# Reshaping an antibody Fv against a GYD domain-containing protein

The starting design is an antibody Fv that sits on a largely helical face of a GYD domain-containing protein from Betaproteobacteria. All structures and binding outcomes described here are computational predictions, not experimental measurements.

Target sequence: MPIFIMETRVSVESLRQPRSFEALERGVAGYLEKACPDVKWLGSYATIGPYDYLDIFEANDIEAAMRVSVLVRAYGHGEATIHPAVDWGRFKHLVRNLPELPPV

Starting design: VH: EVQLVESGGDLVKPGGSLKLSCAASGFTFSKYDLSWVRQTPDKRLEWVATIWRVFGWKYYPDSVKGRFTISRDNAKNTLYLQMSSLKSEDSAMYYCARDLDDLDDDTEYWGQGTLVTVSA VL: DIVMTQSPSSLTVTAGEKVTMSCTSSQSLVNQRNHENYLTWYQQKPGQPPKVLIYWASDRDSGVPDRFTGSGSGTDFTLTISSVQAEDLAVYYCQNALIVPGTFGGGTKLELK

A model of the two together, with the target as the first chain:
Amino acid sequence: MPIFIMETRVSVESLRQPRSFEALERGVAGYLEKACPDVKWLGSYATIGPYDYLDIFEANDIEAAMRVSVLVRAYGHGEATIHPAVDWGRFKHLVRNLPELPPV
Amino acid sequence: EVQLVESGGDLVKPGGSLKLSCAASGFTFSKYDLSWVRQTPDKRLEWVATIWRVFGWKYYPDSVKGRFTISRDNAKNTLYLQMSSLKSEDSAMYYCARDLDDLDDDTEYWGQGTLVTVSA
Amino acid sequence: DIVMTQSPSSLTVTAGEKVTMSCTSSQSLVNQRNHENYLTWYQQKPGQPPKVLIYWASDRDSGVPDRFTGSGSGTDFTLTISSVQAEDLAVYYCQNALIVPGTFGGGTKLELK
Repeated sequence: MPIFIMETRVSVESLRQPRSFEALERGVAGYLEKACPDVKWLGSYATIGPYDYLDIFEANDIEAAMRVSVLVRAYGHGEATIHPAVDWGRFKHLVRNLPELPPV
Repeated sequence: EVQLVESGGDLVKPGGSLKLSCAASGFTFSKYDLSWVRQTPDKRLEWVATIWRVFGWKYYPDSVKGRFTISRDNAKNTLYLQMSSLKSEDSAMYYCARDLDDLDDDTEYWGQGTLVTVSA
Repeated sequence: DIVMTQSPSSLTVTAGEKVTMSCTSSQSLVNQRNHENYLTWYQQKPGQPPKVLIYWASDRDSGVPDRFTGSGSGTDFTLTISSVQAEDLAVYYCQNALIVPGTFGGGTKLELK
């Protein structure tokens, strides 16, 4: 299955208290289980950067990944950006099969 | 203060129909997922319907699927449970429950219930 | 549906004693994304609706005394009351909070001698 990396930023309105992160997670988790049963979660992290969460998951296609994004944005009251990705091994194979540059 | 007040419980015959209501106050109704939970006379608890705040998705256990319909009216702050083809095993105290909120720590609240008795 | 099994069905104890009750699920309650155990414990006192006691298997809800401890993971969970008080007389239920339908255990009734 294709790999997707999702970056989520929770809205300022939703972050009124530190415990708001926990309440948002409790709320959205059930919706993801129900609406996105075919998603395989590879990793989930809270981050110290321009976004609050980074999630790595496999999904069948871009529409499946979009459903994840829509639900997170609707229930998390925030922004979500999704990047399609490949693992290093697959990327290495792709690079090795590219045409060689001509000699200078 | 959060309040959930159920009504519409009654004595009905097998095969009959009944509509339960849950009047809500003290919170922003449209921001919550809502559920009906029943407690049978032997004190067993069964989750019988949920309606999500997003998209209005509804789901039911097999025991009531096709017979019960959950609905909400956000303008009236009211949750409903339409019950049809009632059986004796549907006799229970029916509770309205408010699920998680994304802005508060106090996430689950139950009403006092309304009694449904299905008897010939 | 996830089957939730509680034991024992009832307990009779003396005030101040430690009480332990168990809950098992027919499949893992671990969420694959956040790794939390989605097991909720409820307390139902006579004549009252159920009230959340513990969520995520071990996190006490607001206002719950620290004598209540939830533990366990995967499929095996335990509720412990370190020193039972008179106000703890209730039926205790566990619930699958991972997937719909959110099924309940049969309950454990706590009584004082």

Binder residues carry H: or L: for the heavy or light chain and are numbered sequentially along each, without an antibody numbering scheme. Residues with no prefix belong to the target.

The heavy chain covers an aromatic and aliphatic patch, with H:Asp33 and H:Trp52 against Tyr31 and other CDR-H2 residues against Leu71, Ala74 and Tyr75. The light chain follows a charged helix from Glu22 to Lys34, and L:Arg33 reaches the strand residues Trp41 and Asp55. Each design is compared with the baseline, the best design up to that point.

## Design 1: H:W52I and L:R33K

With H:W52I in CDR-H2 and L:R33K in CDR-L1, the design ranks better than the start. Isoleucine still lies against Tyr31. Lysine keeps arginine's salt bridges to Glu25 and Asp55 and its contact with Trp41, while adding packing on Leu32 and a backbone hydrogen bond with Ser44. A flexible chain ending in a positive charge plausibly suits this partly acidic, partly nonpolar site. Neither replacement can be credited alone, and both enter the baseline.

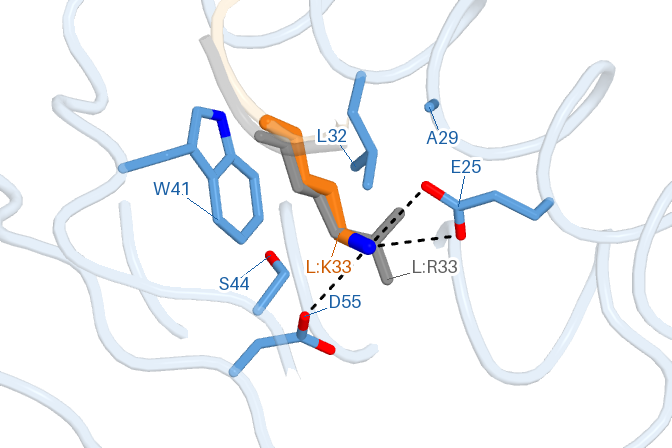
L:R33K near Glu25, Leu32, Trp41, Ser44 and Asp55, with the old side chain gray, the new one orange and target residues blue. These views use one predicted model apiece and draw its polar contacts as dashes; a bond that most other predictions lack is treated as absent in the text.

## Design 2: H:R53S

The CDR-H2 replacement H:R53S comes out behind in the prediction. Arginine lies against Tyr75 and His77, hydrogen bonding to the backbone of the former and also to the latter. Serine makes no lasting contact, which probably explains the loss in this setting. The baseline keeps arginine.

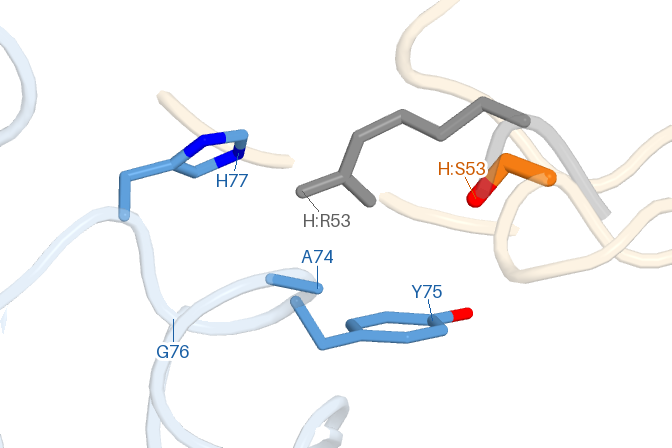
H:R53S beside Ala74, Tyr75, Gly76 and His77.

## Design 3: L:L98R and L:I99T

Together, L:L98R and L:I99T in CDR-L3 outperform the baseline in silico. Leucine only rests against Glu33, whereas arginine keeps that contact and adds a salt bridge. Position 99 stays peripheral, grazing Glu33 before and Lys34 after. Elsewhere, L:Glu36 pairs with Arg26, and some hydrogen bonds to Tyr75 and Arg19 disappear. Matching the charge of Glu33 is a likely benefit, though it is not isolated. Both replacements carry forward.

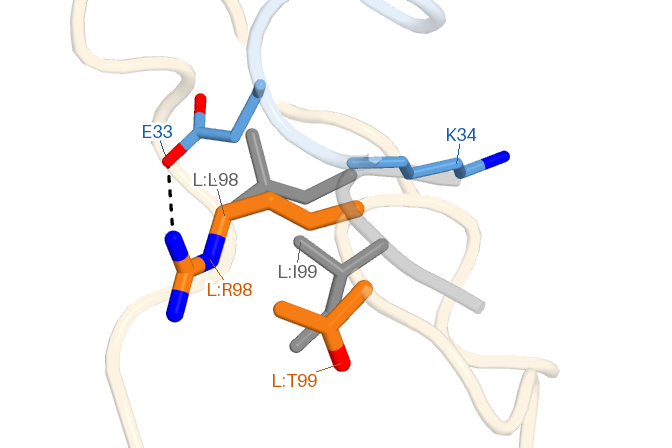
L:L98R and L:I99T next to Glu33 and Lys34.

## Design 4: L:E36F

L:E36F, in CDR-L1, is inferior by the score. The glutamate sits uncomfortably near Glu25 but forms a salt bridge with Arg26. Phenylalanine removes both interactions and lies against Glu22 and Arg26. The salt bridge seems to be worth more than the new packing and the relief from repulsion, and glutamate stays.

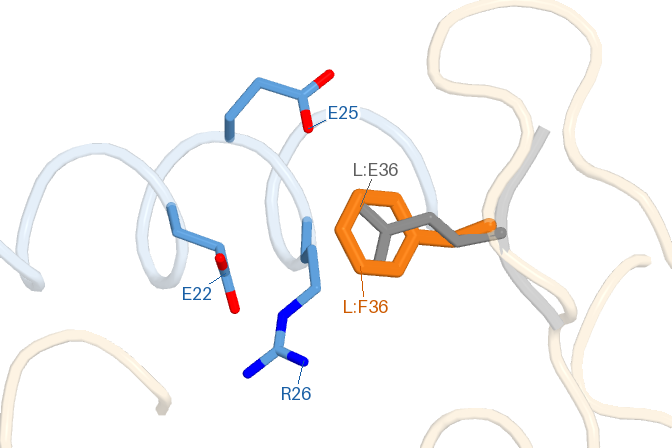
L:E36F among Glu22, Glu25 and Arg26.

## Design 5: H:I52W

Restoring tryptophan with H:I52W ranks better. Isoleucine reaches Tyr31 and Tyr75, while the broad indole ring also covers Lys34, Ala35 and Leu71, apparently filling the patch between the helices more completely. Its neighbor H:Arg53 gains a hydrogen bond to Tyr31. Tryptophan returns to the baseline. The result suggests that L:R33K drove the gain in design 1, although the background has since changed.

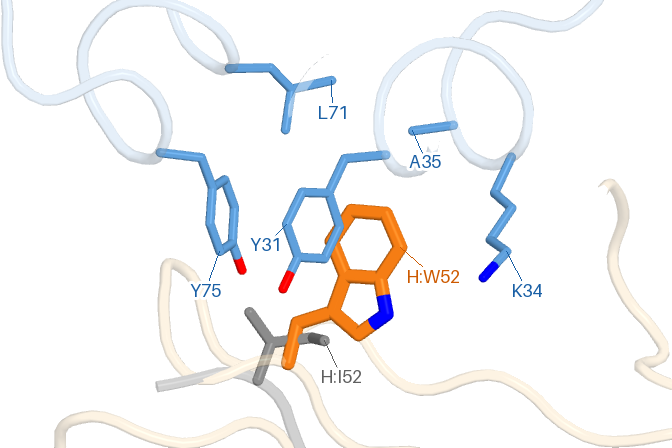
H:I52W against Tyr31, Lys34, Ala35, Leu71 and Tyr75.

## Design 6: H:D102F, L:N31Y and L:E36R

The combination of H:D102F, L:N31Y and L:E36R falls far behind in the prediction. In CDR-H3, phenylalanine settles on Ala23, Leu24, Gly27 and Tyr31, which aspartate only skims. In CDR-L1, tyrosine trades asparagine's hydrogen bond to the Ala29 backbone for bonds to Trp41 and the Glu33 backbone. L:Arg36 pairs with Glu22 and Glu25 but faces the like charge of Arg26.

Many of these contacts look attractive, so they do not readily explain so large a drop. Losing the Arg26 salt bridge, as in design 4, may contribute. All three replacements are discarded.

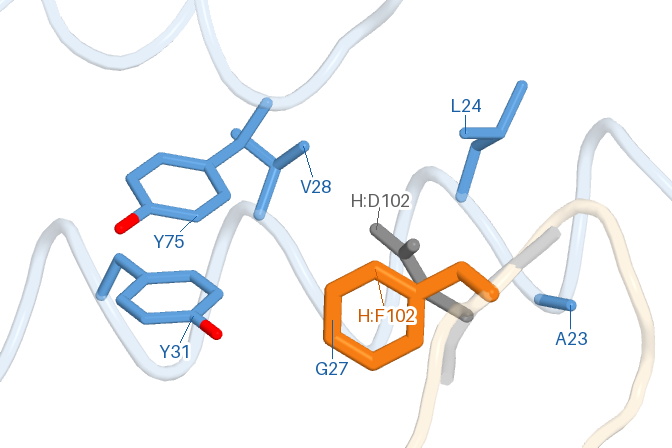
H:D102F near Ala23, Leu24, Gly27, Val28, Tyr31 and Tyr75.

## Design 7: H:V54M and H:L103S

Pairing H:V54M with H:L103S leaves the ranking about level. Methionine reproduces valine's contacts with Ala74 and Tyr75, including a backbone hydrogen bond that needs no particular side chain. In CDR-H3, serine gives up leucine's packing on Ser14, Leu24 and His77 and only brushes the target. L:Lys33 also loses its salt bridge to Glu25. The two positions appear tolerant, unless opposing effects cancel, and the baseline is unchanged.

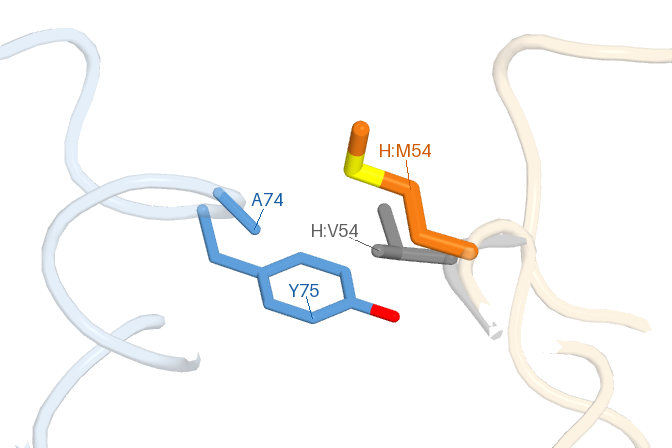
H:V54M beside Ala74 and Tyr75.

## Design 8: H:R53S

On the present baseline, H:R53S ranks about the same. Arginine's hydrogen bond to Tyr31 and packing on Tyr75 are lost, but serine makes a backbone hydrogen bond with Tyr75, which it lacks in design 2. The restored H:Trp52 may hold the loop well enough to make the arginine dispensable. With no gain, serine is not adopted.

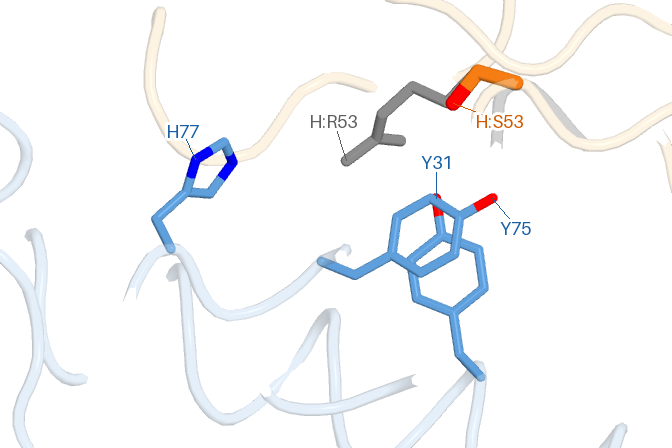
H:R53S near Tyr31, Tyr75 and His77.

## Design 9: H:F55L

H:F55L, in CDR-H2, makes little difference by the score. Phenylalanine rests on Val70 and Ala74, whereas the smaller leucine only grazes Val70. The ring's packing seems to contribute little here, and the baseline stands.

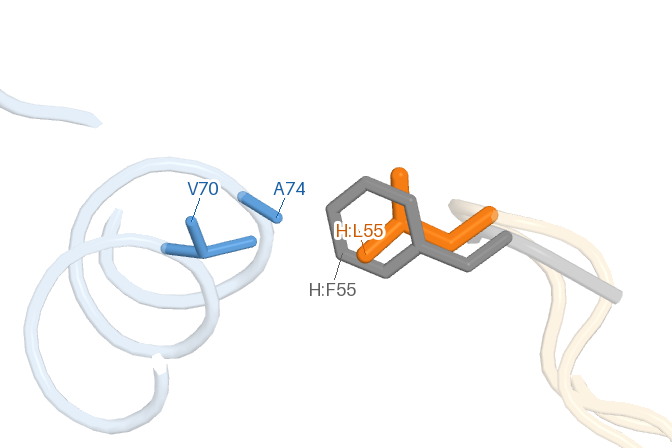
H:F55L next to Val70 and Ala74.

## Design 10: L:K33F

L:K33F underperforms by a wide margin in silico. Phenylalanine retains contact with Leu32 and Trp41 and adds Ala29 and Glu33, but it cannot form lysine's salt bridges to Glu25 and Asp55. The neighboring L:Gln32 also loses its side-chain hold on Glu33. Extra nonpolar contact is apparently a poor exchange for leaving those acids without this positive partner. Lysine stays.

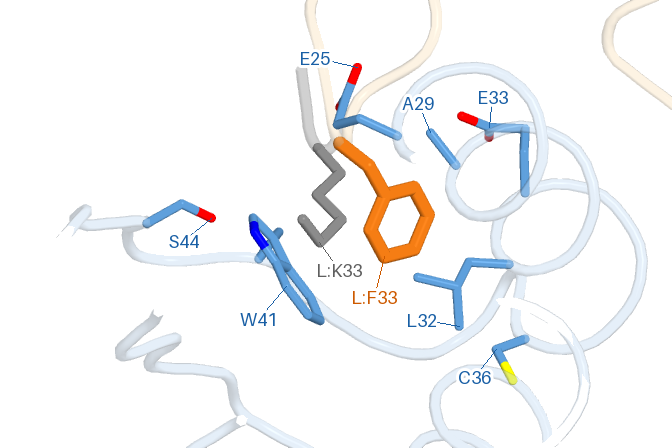
L:K33F surrounded by Glu25, Ala29, Leu32, Glu33, Trp41 and Ser44.

## Design 11: H:F55L, L:Q32R and L:V100Y

A design carrying H:F55L, L:Q32R and L:V100Y comes out ahead in the prediction. In CDR-L1, glutamine's contacts center on Glu33. Arginine forms a salt bridge there and extends to the following loop, lying against Pro37 and hydrogen bonding to the backbone of Cys36, Pro37 and Val39. Its guanidinium group is well suited to bonding with backbone carbonyls.

In CDR-L3, tyrosine rests on Lys34 as valine did. H:Leu55 now meets Ala74 and Tyr75, gaining a backbone hydrogen bond to Tyr75 as H:Val54 loses one. Since H:F55L alone is neutral, the light-chain replacements are the likelier source of the gain, with the contacts pointing toward arginine. All three join the baseline.

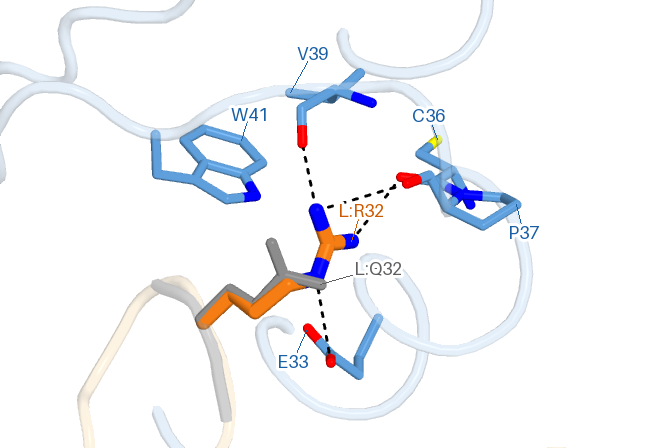
L:Q32R alongside Glu33, Cys36, Pro37, Val39 and Trp41.

## Design 12: L:K33F

Made next to the new L:Arg32, L:K33F ranks worse. The ring spreads over Ala29, Leu32, Glu33, Val39 and Trp41, yet the salt bridges to Glu25 and Asp55 again vanish. The penalty is smaller than in design 10, but its recurrence supports a preference for positive charge here. The replacement is rejected.

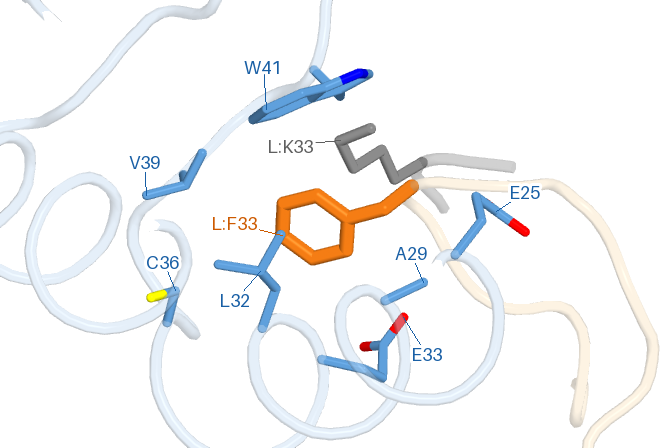
L:K33F amid Glu25, Ala29, Leu32, Glu33, Val39 and Trp41.

## Design 13: H:Y59N and L:N31L

H:Y59N with L:N31L is far inferior by the score. In CDR-H2, tyrosine only skims Ala35, and asparagine has no stable contact. L:Leu31 keeps the packing on Ala29 and Glu33 but cannot supply asparagine's hydrogen bond to the Ala29 backbone. L:Arg32 also loses packing and a backbone bond at Glu33, and H:Trp52 leaves Lys34.

The Ala29 bond, also missing in design 6, may position CDR-L1, but neither design isolates it, and H:Tyr59 could be supporting its own loop. Neither replacement is kept.

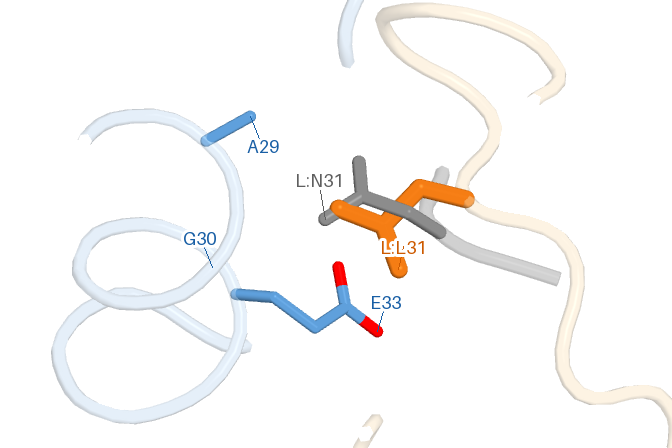
L:N31L beside Ala29, Gly30 and Glu33.

## Design 14: H:L55H, L:R32F and L:R98S

With H:L55H, L:R32F and L:R98S, the design ranks far worse. Histidine lies on Val70 in place of leucine's Ala74 and Tyr75. L:Phe32 meets Leu32, Glu33 and Trp41 but forfeits the salt bridge and the bonds to the Cys36 to Val39 loop. L:Ser98 offers Glu33 only a hydrogen bond. Stripping Glu33 of both arginine partners is a plausible cause, though the blame cannot be divided. The baseline holds.

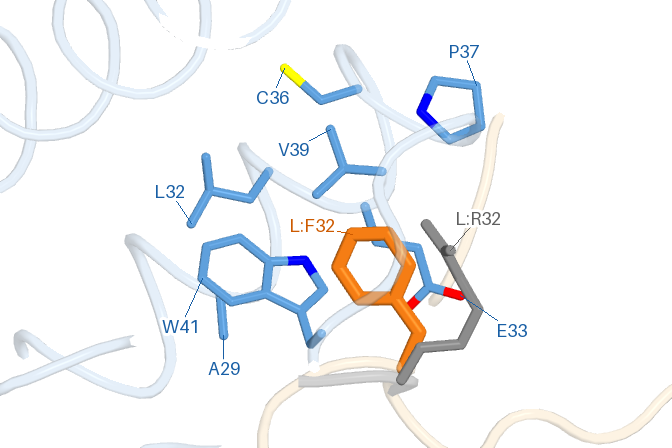
L:R32F near Leu32, Glu33, Cys36, Pro37, Val39 and Trp41.

## Design 15: L:K33F and L:R98N

L:K33F combined with L:R98N underperforms in silico. Phenylalanine again exchanges the Glu25 and Asp55 salt bridges for broader packing, and asparagine touches Glu33 without pairing with its charge. Because L:K33F alone already ranks worse on this baseline, the design says little about L:R98N. Both are set aside.

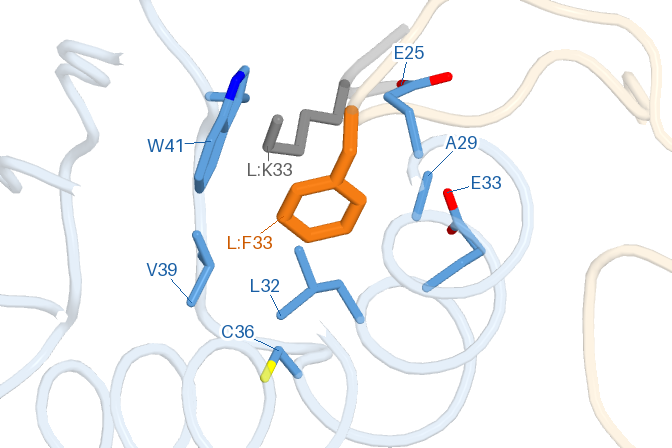
L:K33F with Glu25, Ala29, Leu32, Glu33, Val39 and Trp41 around it.

## Design 16: H:R53S

Here H:R53S comes out roughly even with the baseline. Serine keeps the backbone hydrogen bond with Tyr75 while losing arginine's bond to Tyr31 and packing on Tyr75. H:Val54 and H:Leu55 pick up Ala74 and Val70, respectively, perhaps compensating. As in design 8, a short side chain seems adequate when the backbone stays engaged. Arginine remains.

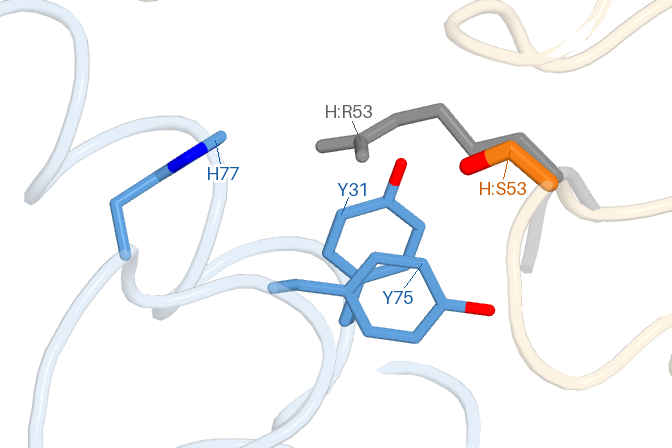
H:R53S close to Tyr31, Tyr75 and His77.

## Design 17: H:V54W, H:D102L and L:D59E

The replacements H:V54W, H:D102L and L:D59E yield about the same rank. Tryptophan adds Ala74 to valine's contact with Tyr75, and leucine settles on Ala23, which aspartate only grazes. In CDR-L2, glutamate preserves the Arg26 salt bridge but approaches the like charge of Glu22, while H:Trp52 loses Lys34. Small gains and losses may balance, and none of the replacements is carried forward.

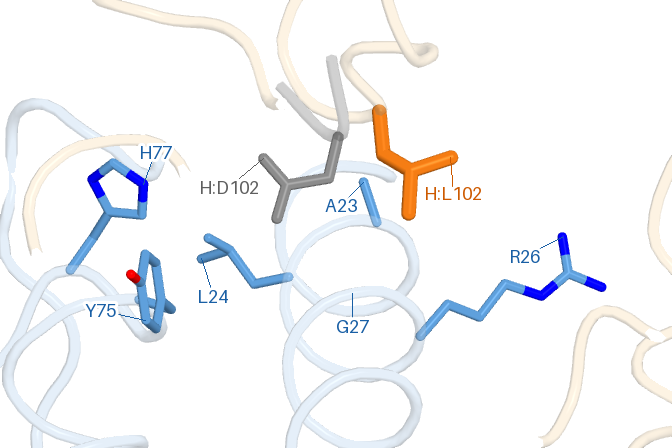
H:D102L near Ala23, Leu24, Arg26, Gly27, Tyr75 and His77.

## The resulting design

Design 11 is the best overall. It ranks far better than the start, and its interface is predicted with confidence. It differs from the start by H:F55L, L:Q32R, L:R33K, L:L98R, L:I99T and L:V100Y.

Final design: VH: EVQLVESGGDLVKPGGSLKLSCAASGFTFSKYDLSWVRQTPDKRLEWVATIWRVLGWKYYPDSVKGRFTISRDNAKNTLYLQMSSLKSEDSAMYYCARDLDDLDDDTEYWGQGTLVTVSA VL: DIVMTQSPSSLTVTAGEKVTMSCTSSQSLVNRKNHENYLTWYQQKPGQPPKVLIYWASDRDSGVPDRFTGSGSGTDFTLTISSVQAEDLAVYYCQNARTYPGTFGGGTKLELK

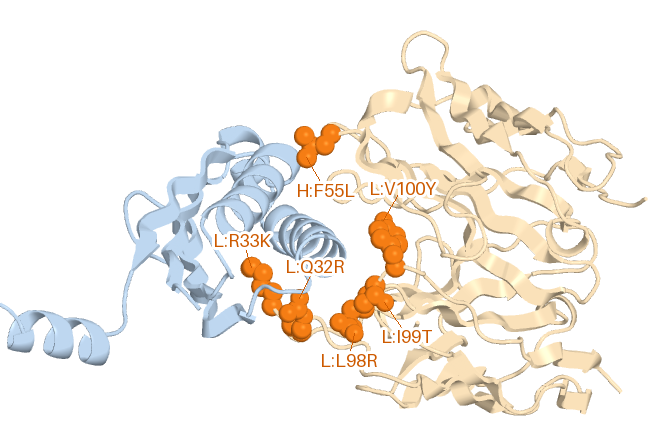
The whole final complex, with the target pale blue, the binder pale orange and side chains that differ from the start as orange spheres.

## What this target wants from a binder

The predictions favor light-chain charges matched to individual target residues. The clearest case is L:Lys33, which pairs with Glu25 and Asp55 while lying against Leu32 and Trp41. The best design also places L:Arg32 and L:Arg98 at Glu33 and L:Asn31 at the Ala29 backbone, although their support comes from combined replacements. Arg26 is met by acids, L:Glu36 and L:Asp59.

On the heavy chain, the predictions favor a large aromatic side chain, H:Trp52, across Tyr31, Leu71 and Tyr75, with the CDR-H2 backbone bonded to Tyr75. Heavy positions 54, 55 and 103 appear more permissive, as does 53 on the baselines containing H:Trp52.

The main thing to avoid is exchanging a salt bridge for nonpolar packing, particularly at light positions 33 and 36, and removing the hydrogen bond of L:Asn31 also looks risky. In these predictions, a larger contact area does not make up for the loss of a well-placed charge.